The target is the acyl carrier protein from Myxococcaceae.

Target sequence: MKTSRVTETLLISLHALGHAPGSVSLITHLQDELGIDSIETVELAATVCGRLGLPPHLAPDVRNVHTVAELAARIEPLLARDSHLAVAAGSP

Starting binder sequence: SGPIKKFRESAEKAKTLEEFIEASKELLRNYENDPISGEFAREMLEVLDQPHASVHEFIAAIKPVRQKHWNDPLWIAAESIWMDFLKRQLFNQ

Modelled complex:
């Protein structure tokens, strides 16, 4: 199964926080299974966005995010916007 | 409620962690002797009185109090205001 850049980066970031790759999946609950609460989800999102090279002003809305997949889904559209903006700015 | 509304206004204006901590302390002081939220308020005030070198240290420092009082009505009422400030700090560095 192919994993998106966002999902890969999120899993790497969770591993850096001590959550073994074999214990985390897309359906894993951030708070109930990993102990990552709402405040920490904001921090995690900032780490993932930073590792992806996204501009600091592109911040996802992480309210009501419960699973790894849901967090990834909040970040994924920011890559599309950044890529679209970069193409427009650099296109001859 | 008046204290939460005042806190939201002060927190929205806060530019630094220090300003946000002072706004949070003002909110929490209103509840120090509250029969429902007093324990949460007193414990969080103790943590907020400590120096914090970074936003990441601050987040780590408040976690034990947030974990213990995860369902406290004052925390629940203030949670999104705390999330919004931390988002501004972490993304607009």
């Amino acid at each position: 199964m192919k994993t998106s850049r966002v999902t890969e980066t999120l899993l790497i970031s969770l591993h850096a926080l001590g959550h073994a790759p074999g214990s985390v999946s897309l359906i894993t609950h951030l708070q109930d299974e990993l102990g990552i609460d709402s405040i920490e989800t904001v921090e995690l999102a900032a780490t993932v966005c930073g590792r992806l090279g996204l501009p600091p002003h592109l911040a996802p809305d992480v309210r009501n995010v419960h699973t790894v997949a849901e967090l990834a889904a909040r970040i994924e559209p920011l890559l599309a916007r950044d890529s679209h903006l970069a193409v427009a700015a650099g296109s001859p | 409620s008046g204290p939460i509304k005042k806190f939201r206004e002060s927190a929205e204006k806060a530019k630094t962690l220090e300003e946000f901590i002072e706004a949070s302390k003002e909110l929490l002081r209103n509840y120090e002797n509250d029969p429902i939220s007093g324990e949460f308020a007193r414990e969080m005030l103790e943590v907020l009185d400590q120096p914090h070198a970074s936003v990441h240290e601050f987040i780590a420092a408040i976690k034990p109090v947030r974990q213990k009082h995860w369902n406290d009505p004052l925390w629940i009422a203030a949670e999104s205001i705390w999330m919004d400030f931390l988002k501004r700090q972490l993304f607009n560095q």

All structures and binding effects described here come from computed models of the complex, not from measurements.

Step 1 applies K63Y + R66L + W75G to the starting binder, and the result is computed to be strongly unfavorable. In the template, the best design so far, K63 forms a salt bridge with target E40 and hydrogen-bonds to the backbone of target G35. Binder R66 pairs with target D37, and both R66 and W75 rest against target I39. The variant has no reliable binding pose, plausibly because it gives up positive charge facing an acidic patch along with a large hydrophobic side chain.

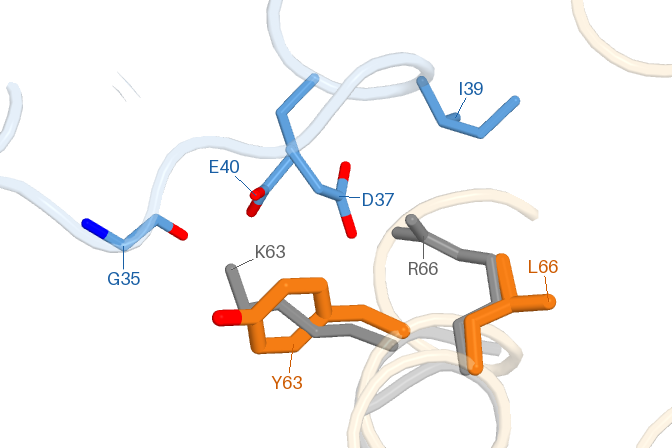
K63Y + R66L overlaid on the template's pose near target G35, D37, I39 and E40, with old side chains in gray, new ones in orange and target residues in blue. Dashes in these pictures mark polar contacts in a single prediction; a bond that most other predictions lack is treated as absent in the text.

Step 2, K13A + N30H + L86V, is computed to be favorable. Binder positions 13 and 30 make no lasting contact with the target before or after. At position 86, leucine lies against target I39, whereas valine meets V42. Elsewhere, binder M83 gains contact with target I39, binder L90 reaches target A46, and binder D84 forms a salt bridge with target R63. The smaller valine may let this helix settle more closely, although its effect is not isolated. All three substitutions enter the template.

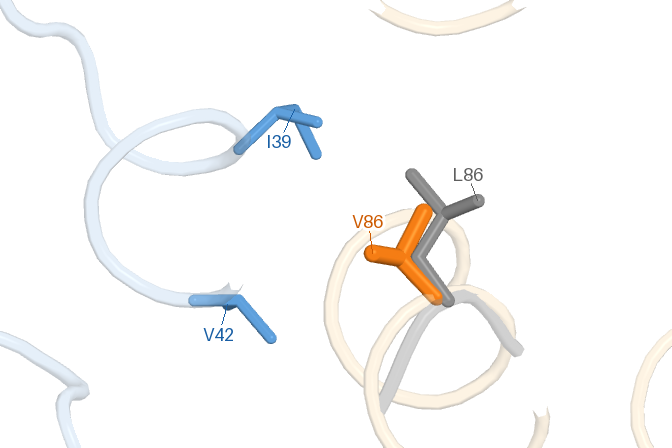
L86V beside target I39 and V42.

In step 3, M83K + K87G + N92Y is computed to be very unfavorable. The template's M83 spans target S38, I39, V42 and R63, but lysine keeps only S38 and I39, and the neighboring D84 loses its salt bridge. Binder G87 gives up lysine's contact with target A59 and merely grazes V42, while binder Y92 leans on target H57. A charge on a hydrophobic surface and a helix-weakening glycine are both likely costs. The template is kept.

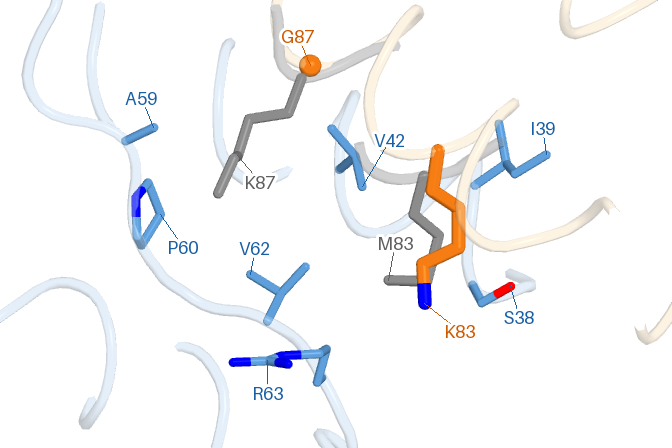
M83K + K87G with target S38, I39, V42, A59, P60, V62 and R63.

M83R + F91N + N92D, in step 4, is also computed to be strongly unfavorable. The template's F91 sits among target A45, A46, C49, A59 and P60, a largely nonpolar pocket, while its N92 only brushes target P56. No dependable complex is predicted for the variant. Making both M83 and F91 polar probably removes much of the hydrophobic burial that holds the proteins together.

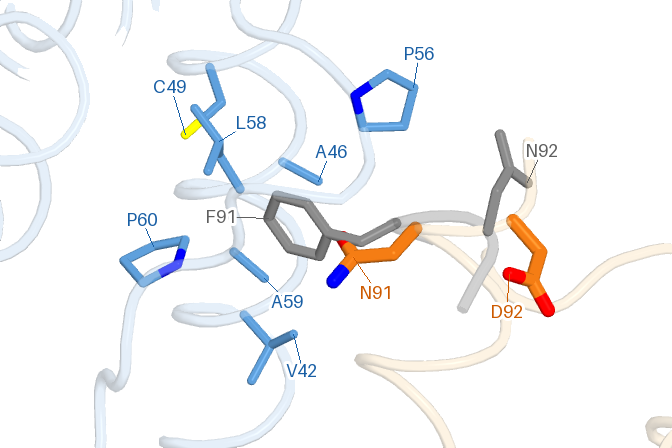
F91N + N92D superposed on the template's pose, near target A46, C49, P56, A59 and P60.

Step 5 introduces R66L + D84I + F91Y, a combination computed to be highly unfavorable. The binder loses the charges that pair with target D37 and R63, and the ring that occupies the nonpolar pocket acquires a hydroxyl. The model cannot place this variant with confidence, so the cost of each substitution is unknown.

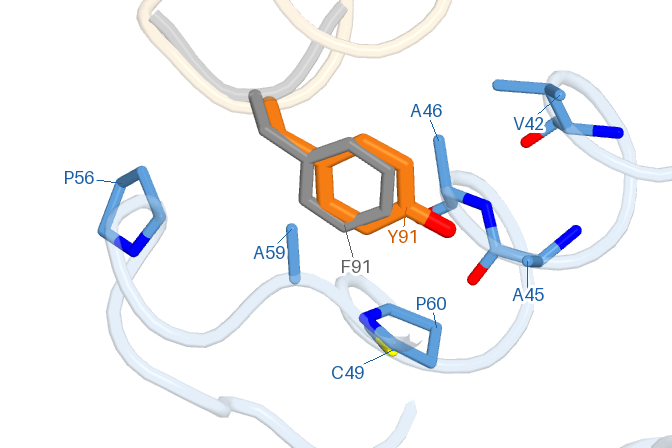
F91Y overlaid on the template's pose, among target A45, A46, C49, A59 and P60.

The pair R66D + F91R in step 6 is computed to be unfavorable by a wide margin. Aspartate at binder position 66 would face the like charge of target D37, and arginine at 91 would bring a charge to the pocket that phenylalanine fills. Either mismatch could explain why no credible pose emerges.

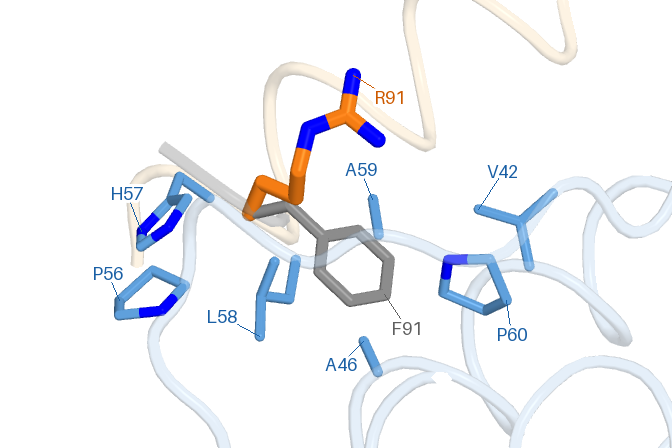
F91R laid onto the template's pose, near target V42, A46, L58, A59 and P60.

For step 7, K63N + M83I + Q93I, the effect is computed to be strongly unfavorable. Binder N63 hydrogen-bonds to target E40 but loses lysine's salt bridge and its bond to the G35 backbone. Binder I83 touches only target I39, and the bridge from binder D84 to target R63 disappears. At the binder's end, I93 rests on target H57 where glutamine bonded to its backbone, and K87 newly meets target V42. Isoleucine's reduced coverage suggests that position 83 needs methionine's reach as well as its hydrophobicity.

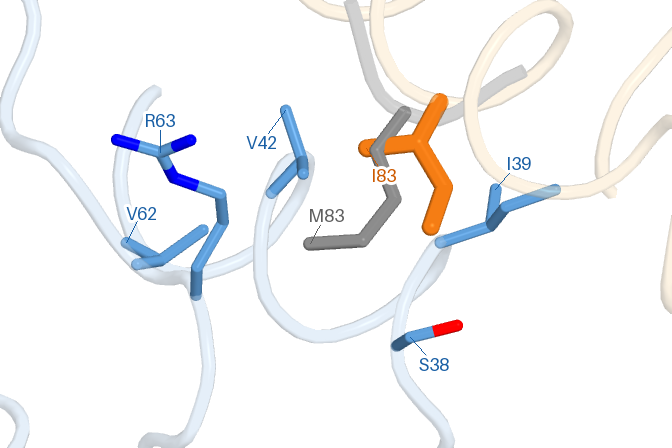
M83I with target S38, I39, V42, V62 and R63.

Step 8 makes I4M + W70Q + I76L, which is computed to be favorable. The binder's loop residue W70 has no stable contact with the target, whereas Q70 hydrogen-bonds to target Q31. Glutamine can both donate and accept hydrogen bonds, which suits a partner amide. Binder positions 4 and 76 remain out of contact. The new bond is a plausible source of the gain, though the three substitutions are tested only as a set. All are carried forward.

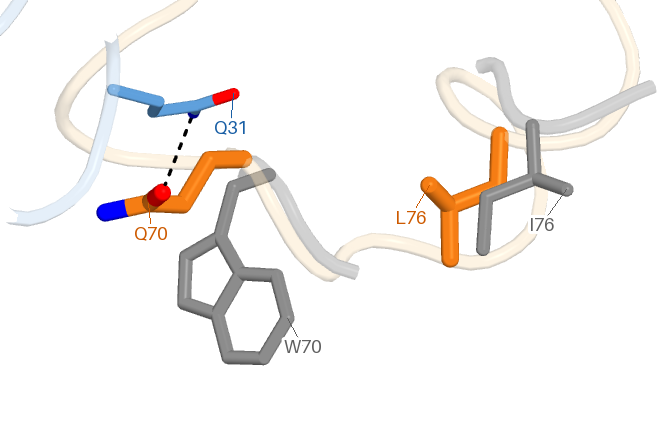
W70Q + I76L, shown with target Q31.

In step 9, I59K + M83A + F91L is computed to be markedly unfavorable. The template's I59 packs against target I39 and E43, its M83 now also reaches target V62, and its F91 extends to target P56 and L58. The variant has no trustworthy pose. Lysine might complement E43 but is a poor partner for I39, and the smaller alanine and leucine probably leave nonpolar surface uncovered.

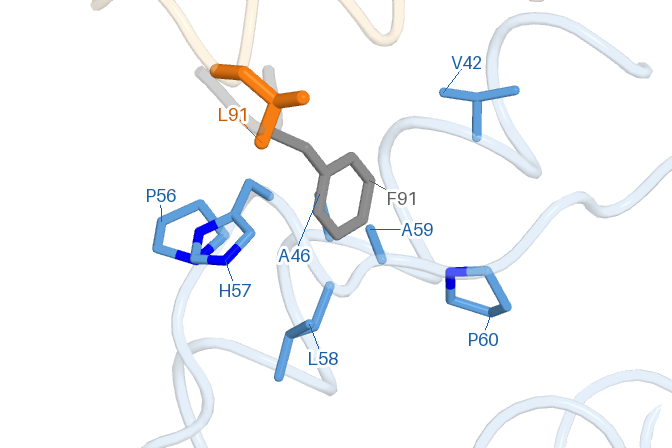
F91L near target V42, A46, P56, H57, L58, A59 and P60.

E79V + L90F + F91Y follows in step 10 and is computed to be very unfavorable. Binder V79 cannot keep glutamate's hydrogen bond to target S38, while F90 contacts target E43 and A46 just as leucine does. Binder Y91 hydrogen-bonds to the backbone of target A46 but loses A45, C49 and P56. Binder M83 also parts from target V62 and R63, and binder K87 from target A59. The larger side chains may prevent close seating, and the new hydrogen bond evidently does not make up for the losses.

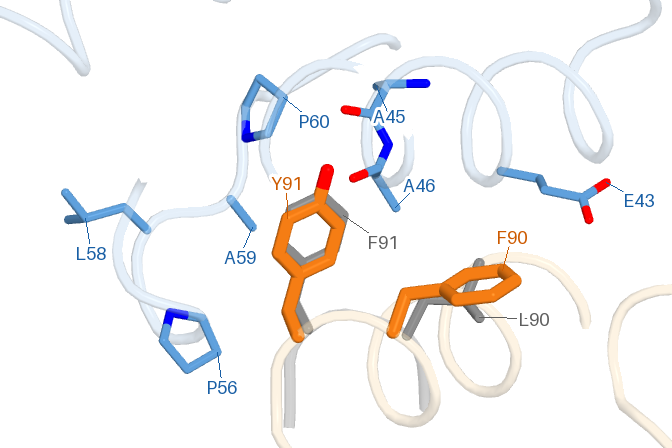
L90F + F91Y with target E43, A45, A46, P56, L58, A59 and P60.

Step 11, E9K + I62T, is computed to be favorable. Neither binder position touches the target consistently, before or after, so the contacts do not explain the gain. An indirect effect on the binder's fold or overall charge is possible. Both substitutions join the template.

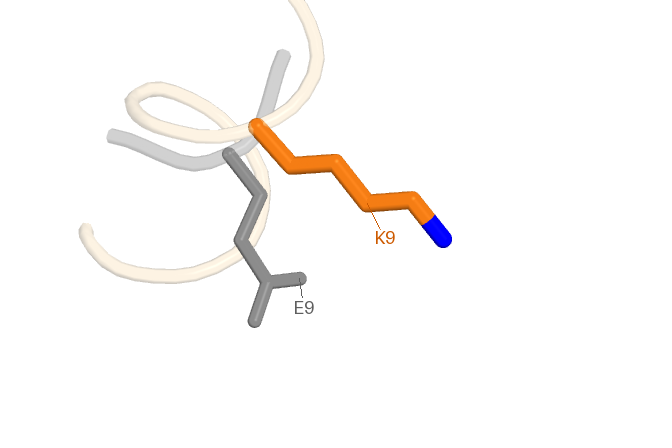
E9K, with no target residue near enough to be drawn.

With I59K + R66N + F91L in step 12, the change is computed to be strongly unfavorable. Binder I59 and R66 both help cover target I39, and asparagine cannot reproduce arginine's salt bridge to target D37. With the binder's pocket residue also reduced to leucine, both ends of the interface are probably weakened, and the models yield no convincing pose.

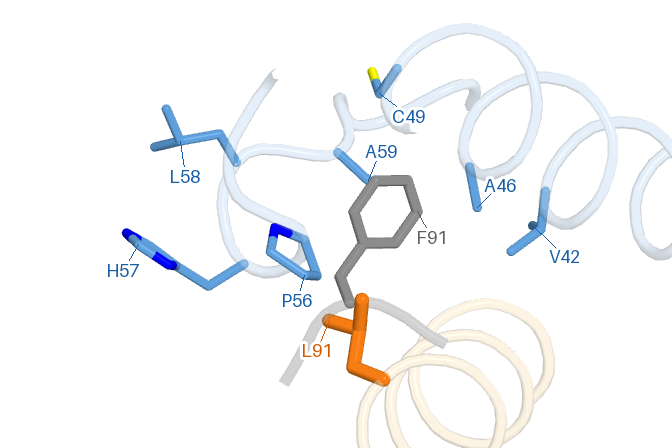
F91L beside target V42, A46, C49, P56, L58 and A59.

Step 13 combines R66W + E79P + F91A and is computed to be highly unfavorable. Tryptophan offers no charge to target D37, proline cannot supply the side-chain hydrogen bond to target S38 and may distort the binder's helix, and alanine would leave the pocket mostly empty. How this variant would dock is unresolved.

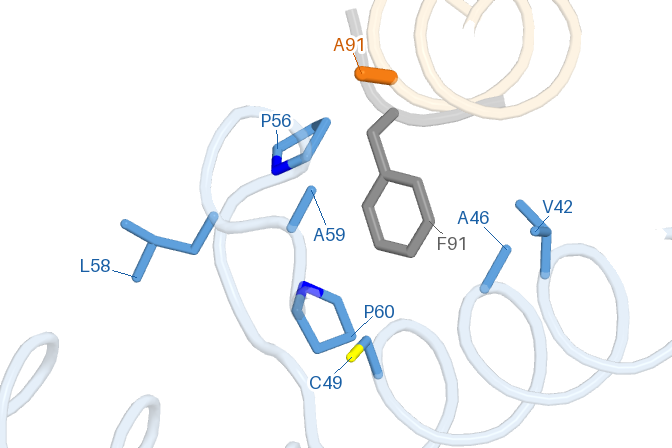
F91A superposed on the template's pose, near target A46, C49, L58, A59 and P60.

The effect of R66Y + M83S + F91L, in step 14, is computed to be severely unfavorable. Again no pose can be trusted. Tyrosine removes the charge opposite target D37, the short, polar serine is unlikely to cover target I39, V42 and V62 as methionine does, and leucine offers the pocket less surface.

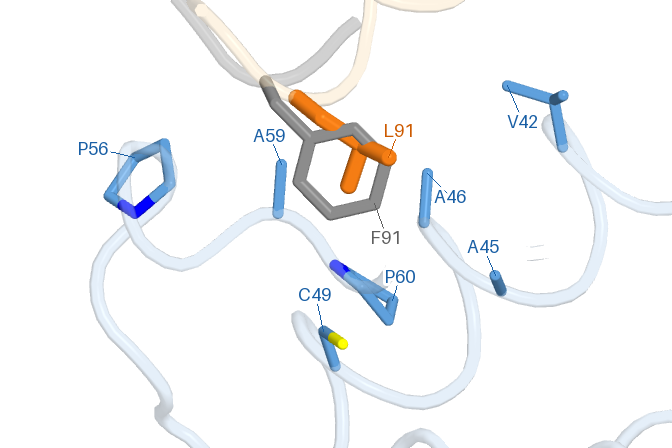
F91L among target V42, A45, A46, C49, P56, A59 and P60.

Step 15, D84Y + F91L, is computed to be unfavorable. Binder Y84 has no persistent contact in place of the salt bridge to target R63. Binder L91 lies against target P56 and H57, abandoning the pocket that phenylalanine fills, while binder K87 gains a hydrogen bond to the backbone of target A59. Because a pose survives here, the heavier losses in steps 9, 12 and 14 probably owe something to the substitutions accompanying F91L. The template stands.

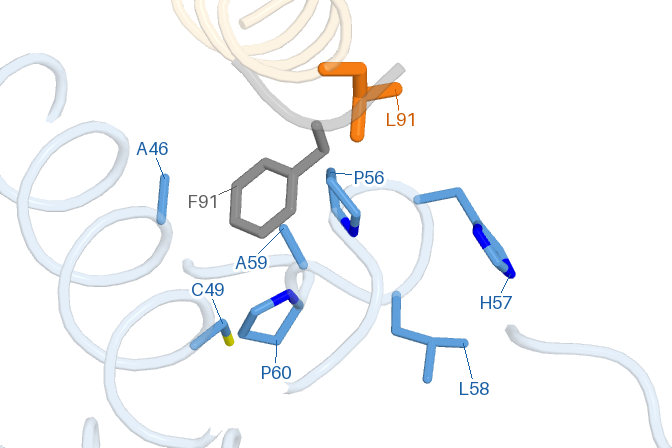
F91L with target A46, C49, P56, H57, L58, A59 and P60.

In step 16, R66W + M83F + K87F is computed to be strongly unfavorable. Rigid rings replace the flexible binder side chains that meet target D37, the surface around V42, and A59. The variant finds no well-defined pose even though F91 is retained, which suggests that extra hydrophobic bulk cannot stand in for matching charge and shape.

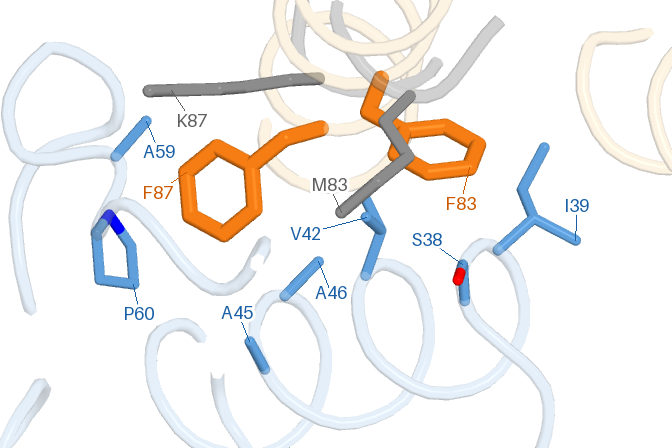
M83F + K87F near target S38, I39, V42, A45, A46, A59 and P60.

Step 17 tests I59V + K87I, which is computed to be roughly neutral. Binder V59 keeps isoleucine's contacts with target I39 and E43. Binder I87 trades target A59 for V42, which binder L90 now touches too. These positions appear to tolerate modest aliphatic replacements, but with no clear gain the template is unchanged.

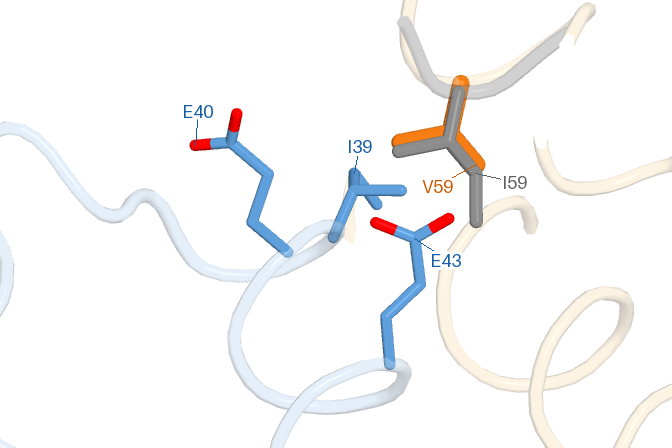
I59V beside target I39, E40 and E43.

The best design is the template from step 11, carrying I4M + E9K + K13A + N30H + I62T + W70Q + I76L + L86V. Its interface is modelled with confidence, and its predicted binding is far more favorable than that of the starting binder.

Final binder sequence: SGPMKKFRKSAEAAKTLEEFIEASKELLRHYENDPISGEFAREMLEVLDQPHASVHEFIAATKPVRQKHQNDPLWLAAESIWMDFVKRQLFNQ

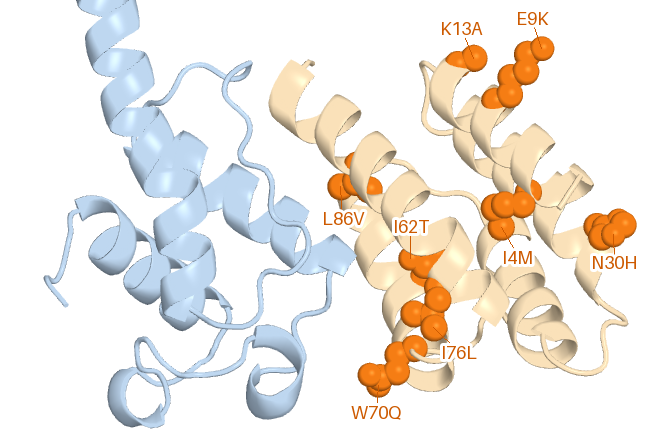
The final complex, with the target in pale blue, the binder in pale orange and side chains that differ from the start as orange spheres.

Against this target, the predictions favor a closely fitted hydrophobic center bordered by complementary charges. At binder position 91 they favor phenylalanine, filling the pocket of target A45, A46, C49, L58, A59 and P60. At 83 they favor a long, flexible methionine lying across target S38, I39, V42, V62 and R63. Binder I59 and W75 help cover target I39, the compact V86 meets target V42, and L90 rests on target E43 and A46.

Around this center, the favored designs keep positive binder residues at 63 and 66 for target E40 and D37, and a negative one at 84 for target R63. Binder H56, Q70 and E79 supply hydrogen bonds to target E43, Q31 and S38, respectively.

The models argue against removing those salt bridges, placing charges on the nonpolar surface, or shrinking or enlarging the side chains at 83 and 91. Every variant that replaces R66, M83 or F91 is predicted to bind less well, although none changes one of them alone. The computed gains come from keeping these residues while adjusting packing, peripheral hydrogen bonding and positions outside the interface.